The starting design is an 86-residue minibinder that rests its second and third helices against a largely helical surface of a hemerythrin domain-containing protein from Cystobacterineae. All structures and binding effects here are computed estimates, untested by experiment.

Target: MLIQLRFKPAEPPSEDAFQLLMECHERIREFSLVGLRLARQAEVPPHERSEAARGLVRYFTEAFPLHVDDEDASLAPRLLQAGLSPEAVEALLEMSRQHADIEALLAVLIAVWKELAEAPERHPPLEPELTRNSERLAAQLEAHLYHEERTLFPEARKVLPPEEARALLAEMRARRAPKTAPPREGEAP

Starting design: GKAQKKELKKIFLALEKELKEAAKKLGIDADKALDQFKKVYETYASQISDDEDDDELFEKVVELLAAAAEFYMMAIKKKARRKAAQ

Modelled complex:
């Protein structure tokens, strides 16, 4: 899993935004499983546990927030502007609340994963709190992703004008673009 | 009717002011969120007829506008939390 992320080539710009969102969901599920295995597996060498924890920190601090922003900063505002039913607007609010809840739980887990990455012997397998929070994260992520995939994305595909769908995809790609020129100078404190 | 559109504009301006004040208190740039909220208002205002009163539609549109404001308030607070975590 982690190795695949490091060596996966850049995708061509021909895909639609919802296909890219689904690819993000696949990755979220894979890293959620890494978190569960890290909490549960007793017979894993300390170096492997440290490596997995380091991958979890990197993914959930660097990649996962981009996906949340795809939905909260790019997708949801366009859907609100498209004129949704009251039920669909409530689903958008619930999505954003779920993001906040998941991010709060992730902040707790990231702190532990950082410690584990540095000193895996301090967080042995089956540690009750780490196990409980890792299981809660996996459950919250799966319920959240399922809600988006089964209800929100199909409605979003129906209401989003093609021009807005293209702009959404462009924003998602721009969010992931390498920052080779310092926006510095100036643009990034 | 026209009176309903005027009242919706008053509600929008009050909500916009709340978002601006929250962003100022939290020390973040909310220009993009405020522009997006204004566009949502314009969409919902366009659904209100000049010539007839539909109180059920008006109340629904007010609820939708308030829900959108809640969404942008959450977005402003998230940006502030991320800034503080750096």
């Amino acid at each position: 899993m982690l190795i695949q992320l490091r060596f996966k080539p850049a995708e061509p710009p021909s895909e639609d935004a919802f296909q890219l969102l689904m690819e993000c969901h696949e990755r979220i599920r894979e890293f959620s499983l890494v978190g569960l295995r890290l909490a549960r597996q007793a017979e894993v060498p300390p170096h492997e546990r440290s490596e997995a924890a380091r991958g979890l920190v990197r993914y959930f601090t660097e990649a996962f927030p981009l996906h949340v922003d795809d939905e909260d900063a790019s997708l949801a505002p366009r859907l609100l502007q498209a004129g949704l039913s009251p039920e669909a607007v409530e689903a958008l609010l619930e999505m954003s609340r779920q993001h906040a809840d998941i991010e709060a739980l992730l902040a707790v887990l990231i702190a532990v994963w950082k410690e584990l990455a540095e000193a895996p012997e301090r967080h042995p397998p089956l540690e009750p709190e780490l196990t409980r929070n890792s299981e809660r994260l996996a459950a919250q992520l799966e319920a959240h992703l399922y809600h988006e995939e089964r209800t929100l994305f199909p409605e979003a595909r129906k209401v989003l004008p093609p021009e807005e769908a293209r702009a959404l995809l462009a924003e998602m790609r721009a969010r992931r673009a390498p920052k080779t020129a310092p926006p510095r100078e100036g643009e990034a404190p | 009717g026209k009176a309903q559109k005027k009242e919706l504009k008053k509600i929008f301006l009050a909500l916009e002011k709340e978002l601006k004040e929250a962003a100022k208190k939290l020390g973040i740039d909310a220009d993009k969120a405020l522009d997006q909220f204004k566009k949502v208002y314009e969409t919902y205002a366009s659904q209100i007829s000049d010539d007839e009163d539909d109180d059920e539609l008006f109340e629904k549109v007010v609820e939708l506008l308030a829900a959108a404001a809640e969404f942008y308030m959450m977005a402003i607070k998230k940006k502030a939390r991320r800034k503080a975590a750096q």

Binder helix 2 lies along target Pro77, Leu80 and Gln81, while helix 3 stretches from target Pro86 past Leu93 to Asp69. Mutations always refer to the binder. Each mutant is built on and compared with the current lead, initially this design.

## Mutant 1

Does Q47H/E70A help, hurt or make no difference?

Prediction: It hurts. Binder Glu70 packs against target Leu93 and forms a salt bridge with Arg97; alanine loses the bridge and most of the packing. That probably matters more than losing binder Gln47's faint contact with target Gly83.

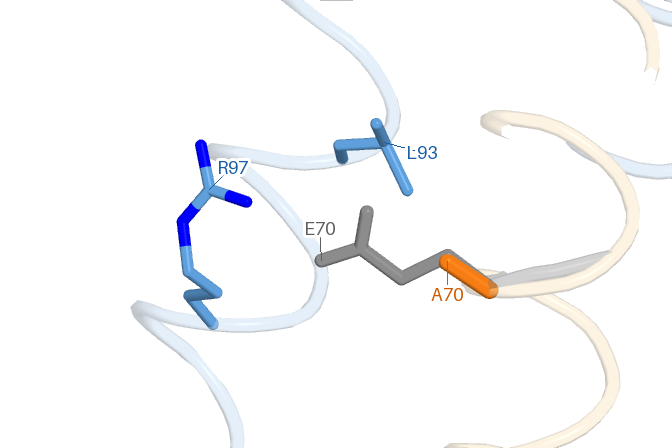
E70A beside target Leu93 and Arg97, with the old side chain gray, the new one orange and target residues blue. Here and below, any dashes link polar atoms that lie close in one sampled model; the text goes by what most predictions agree on, which may be fewer bonds.

## Mutant 2

Does Y44N/R82F improve binding?

Prediction: No, it stays about the same. The binder loses Tyr44's hydrogen bond to the target Leu80 backbone and Arg82's salt bridges to target Asp69 and Glu103. It also sits differently, so these losses alone do not explain the result.

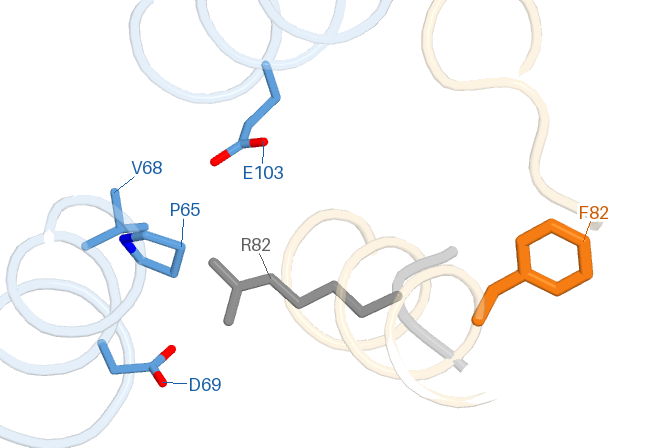
R82F near target Asp69 and Glu103.

## Mutant 3

T43Y/R82W and the current lead bind about equally: true or false?

Prediction: False; the mutant binds far worse. Binder Thr43 hydrogen-bonds to the backbone of target Gln81, whereas tyrosine leans on target Gly83. Tryptophan also removes both salt bridges at position 82. Losing polar anchors on both helices may be the cause.

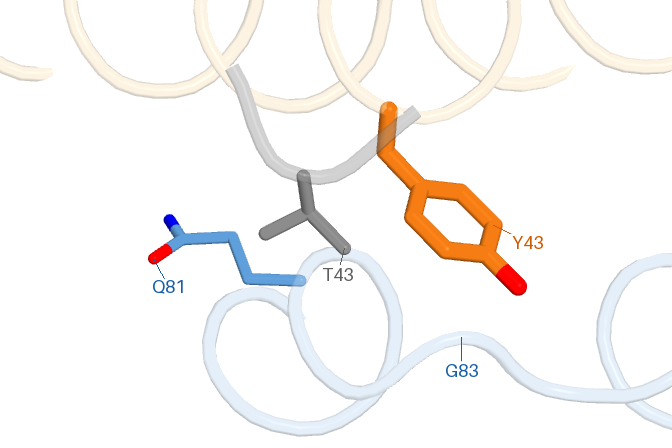
T43Y with target Gln81 and Gly83.

## Mutant 4

Is Y44R/F71L helpful, harmful or neutral?

Prediction: Harmful. Binder Phe71 spreads over target Asp72, Ala76, Pro77, Leu80 and Ser96, while the smaller leucine reaches only Ala76 and Leu92. The binder shifts, and its hydrogen bonds from positions 43 and 44 to the target backbone disappear.

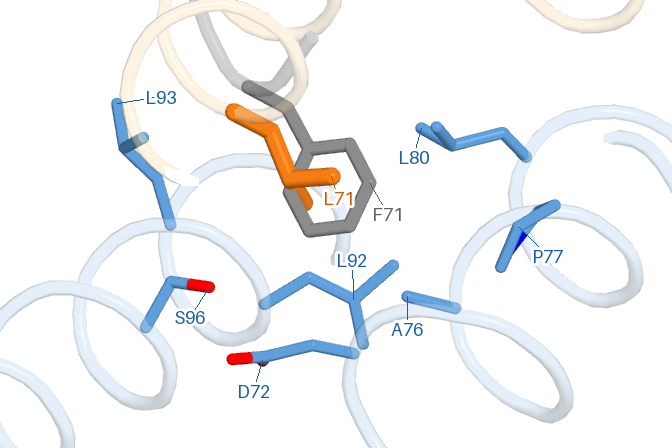
F71L among target Ala76, Pro77, Leu80 and Leu92.

## Mutant 5

Does Q47H/L64W strengthen binding?

Prediction: No, it is far weaker. Binder Leu64 fits against target Pro86 and Val89, but tryptophan keeps only Pro86, and binder His47 makes no lasting contact. Links to the target's Gln81 backbone and Glu103 also break, suggesting that the bulky ring unsettles the wider interface.

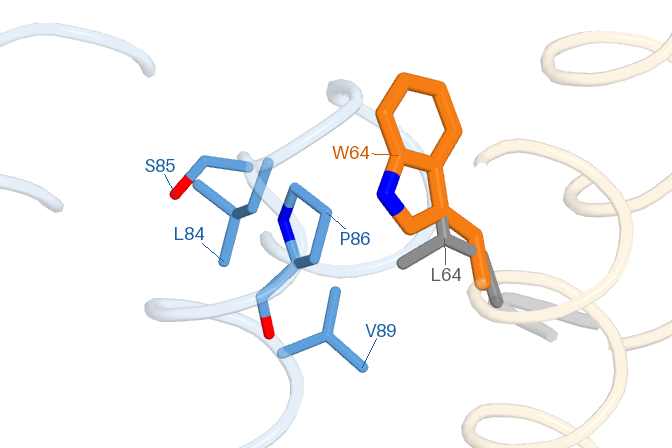
L64W beside target Pro86 and Val89.

## Mutant 6

True or false: V40Y/F71W binds about as well as the current lead?

Prediction: False; it binds worse. Binder Trp71 packs widely and hydrogen-bonds to target Ser96. However, binder Tyr40 loses valine's contact with target Gln81, and binder Thr43 loses its hydrogen bond there. The larger side chains may disturb how helix 2 sits.

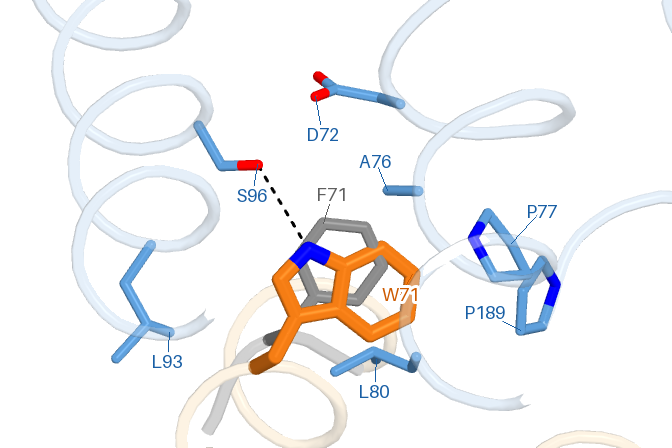
F71W among target Ala76, Leu80, Leu93 and Ser96.

## Mutant 7

How does E70D/F71M rate: better, worse or level?

Prediction: Far worse. Aspartate keeps the charge of binder Glu70 but appears too short to reach target Leu93 and Arg97. Flexible methionine retains target Ala76 and Leu80 and adds Leu92, yet loses the ring's contacts with Asp72, Pro77 and Ser96.

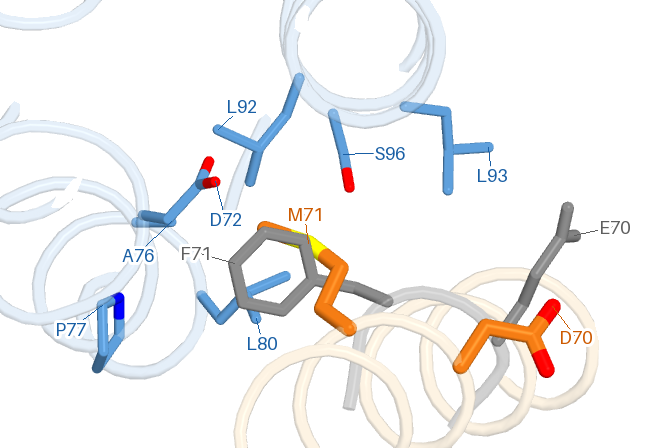
E70D/F71M near target Ala76, Leu80, Leu92 and Leu93.

## Mutant 8

Does L13K/R82K bind the target better?

Prediction: No, about the same. Binder position 13, on helix 1, stays out of the interface. Binder Lys82 still pairs with target Asp69, while binder Lys78 takes over target Glu103, plausibly preserving the attraction to this acidic patch.

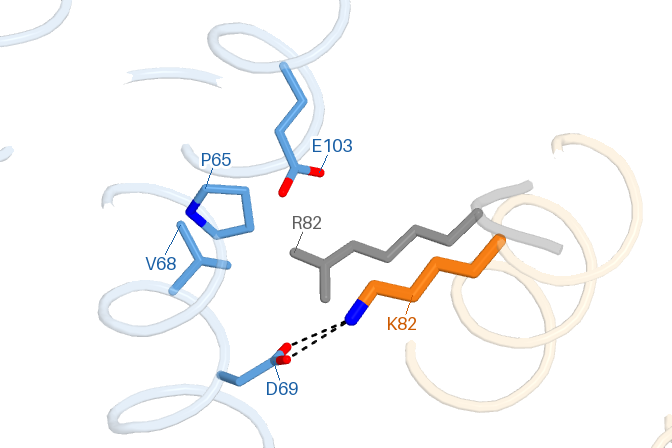
R82K near target Asp69 and Glu103.

## Mutant 9

E70R/F71I roughly matches the current lead: true or false?

Prediction: False; it binds far worse. Binder Arg70 still touches target Leu93 but brings a positive charge close to Arg97, probably turning attraction into repulsion. Branched isoleucine at position 71 meets target Leu80, Leu92 and Leu93, abandoning most of phenylalanine's footprint.

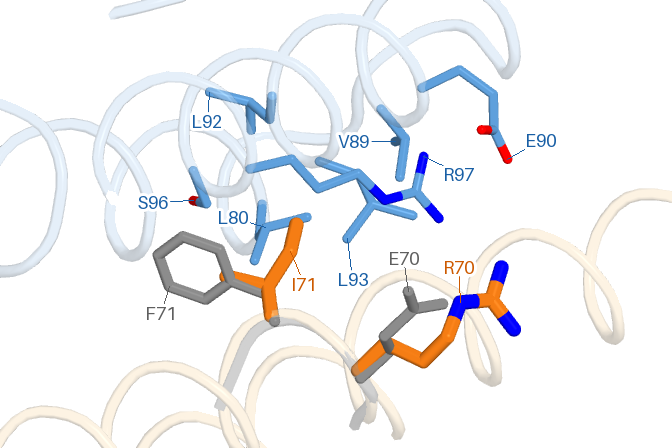
E70R/F71I with target Leu80, Leu92, Leu93 and Arg97.

## Mutant 10

Does F12Y/F71L help, hurt or change little?

Prediction: It hurts. Binder position 12 has no stable target contact either way, which points to F71L as the likelier cause. Leucine settles among target Leu80, Leu92 and Leu93, but hydrophobicity alone apparently cannot replace the flat ring.

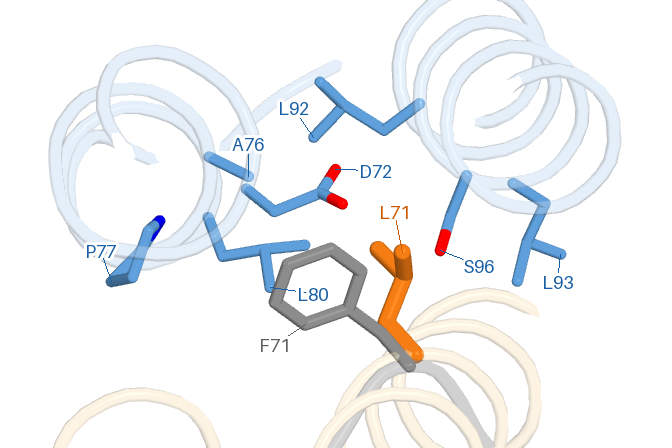
F71L among target Leu80, Leu92 and Leu93.

## Mutant 11

Does Q36E/A67G improve binding?

Prediction: Yes, binding goes up, and this mutant becomes the current lead. Binder Glu36 rests on target Pro77 as glutamine does, and binder Gly67, like alanine, only grazes target Val89 and Leu93. Binder Glu63 gains contact with target Pro86, but the contacts do not clearly explain the improvement.

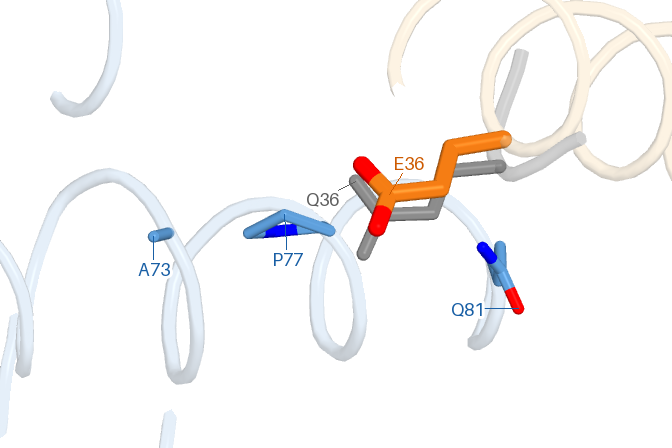
Q36E beside target Ala73, Pro77 and Gln81.

## Mutant 12

True or false: Y44E/Y72I leaves binding about unchanged?

Prediction: False; binding is far worse. Both binder tyrosines hold target Leu80, Tyr44 by a hydrogen bond to its backbone and Tyr72 by packing. Neither replacement does, probably for lack of reach. Binder Glu63 and Leu64 also come away from target Pro86.

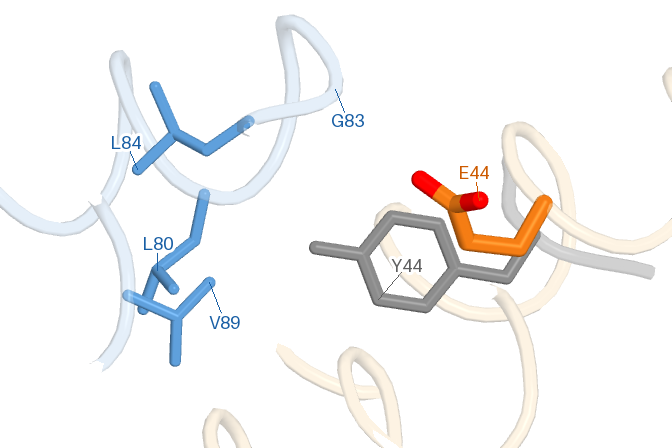
Y44E near target Leu80, Gly83 and Leu84.

## Mutant 13

Is A68V/A75M helpful, harmful or neutral?

Prediction: Helpful, so both mutations join the current lead. Binder Val68 offers target Leu80 more hydrophobic surface than alanine, and binder Met75 reaches target Asp72, which alanine does not. Either may improve the fit. Binder Tyr44 also moves its hydrogen bond to the target Leu84 backbone, and binder Lys60 pairs with target Glu87.

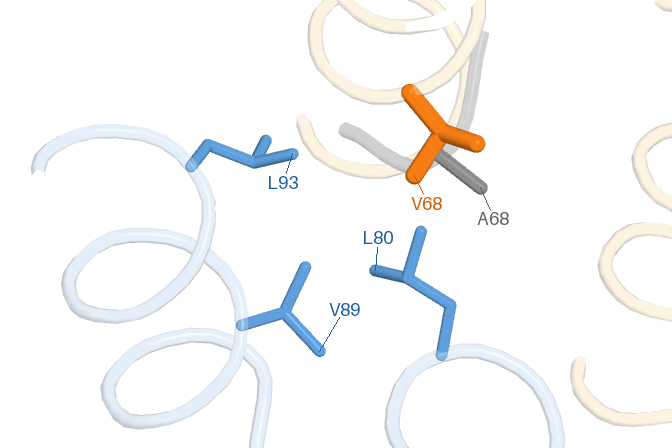
A68V beside target Leu80, Val89 and Leu93.

## Mutant 14

Does E36Q/L64A tighten binding?

Prediction: No, it stays about level, and the lead is unchanged. Binder Gln36 keeps target Pro77, suggesting that the charge is dispensable. Binder Ala64 holds target Pro86 but loses Val89, which binder Val68 picks up, perhaps compensating.

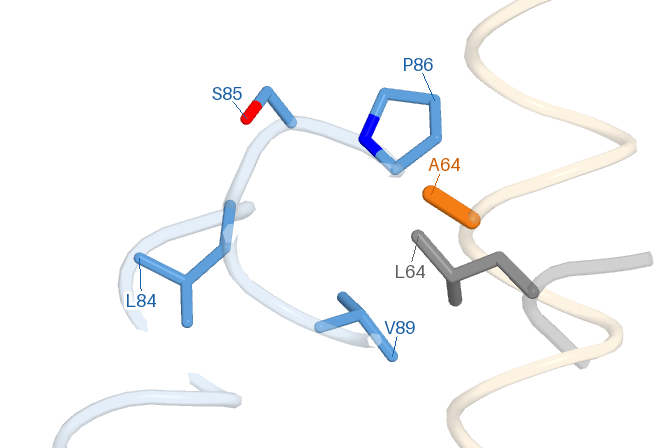
L64A beside target Pro86 and Val89.

## Mutant 15

A33L/R82K and the current lead bind about equally: true or false?

Prediction: True, and the lead stands. Neither alanine nor leucine at binder position 33 steadily engages the target. Lysine at position 82 supplies the same charge as arginine and keeps the salt bridge to target Asp69.

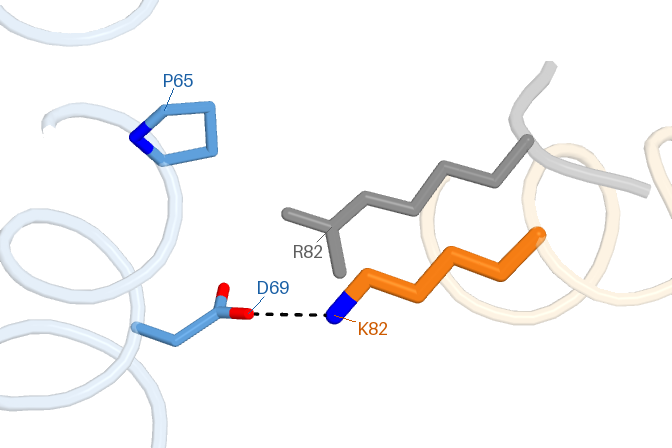
R82K with target Pro65 and Asp69.

## Mutant 16

How does K60F/K78L rate: better, worse or level?

Prediction: Far worse. Binder Phe60 still lies against target Pro86 but cannot pair with Glu87. Binder Leu78 forfeits salt bridges to target Asp69 and Glu103. Binder Arg82 picks up the latter, apparently too little to offset the missing charges.

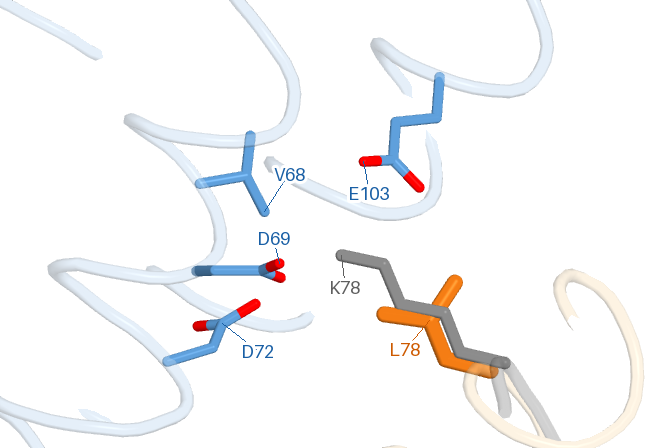
K78L near target Asp69, Asp72 and Glu103.

## What the predictions favor

The best design is mutant 13, which carries Q36E/A67G/A68V/A75M and is predicted to bind far better than the start.

Final design: GKAQKKELKKIFLALEKELKEAAKKLGIDADKALDEFKKVYETYASQISDDEDDDELFEKVVELLAGVAEFYMMMIKKKARRKAAQ

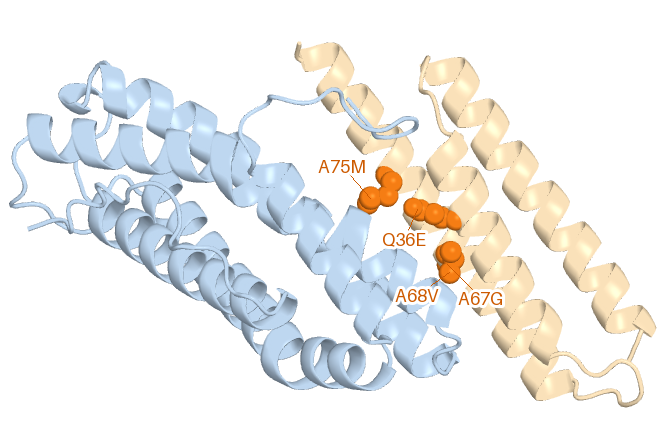
The final complex, with the target pale blue, the binder pale orange and side chains that differ from the start as orange spheres.

Because mutations come in pairs, preferences at single positions are inferences. At the center, the predictions favor binder Phe71 against target Ala76, Leu80, Leu93 and Ser96; every mutant with leucine, isoleucine, methionine or tryptophan there fares worse. Around it, they favor binder Val68 and Met75 together over alanines, with Tyr72 retained.

At the edges, they favor binder Lys60 facing target Glu87 and binder Lys78 facing target Asp69 and Glu103. Binder Thr43 and Tyr44 supply hydroxyl groups to the target backbone, although one mutant loses Tyr44 without penalty. Binder Glu70 appears worth keeping, though its salt bridge to target Arg97 is absent from the final model. Position 82 accepts lysine or arginine, and position 36 glutamate or glutamine.

The changes to avoid, by these predictions, are large aromatic rings at binder positions 40, 43 and 64, a positive charge at 70, and hydrophobic replacements for the lysines that face the target's acidic residues.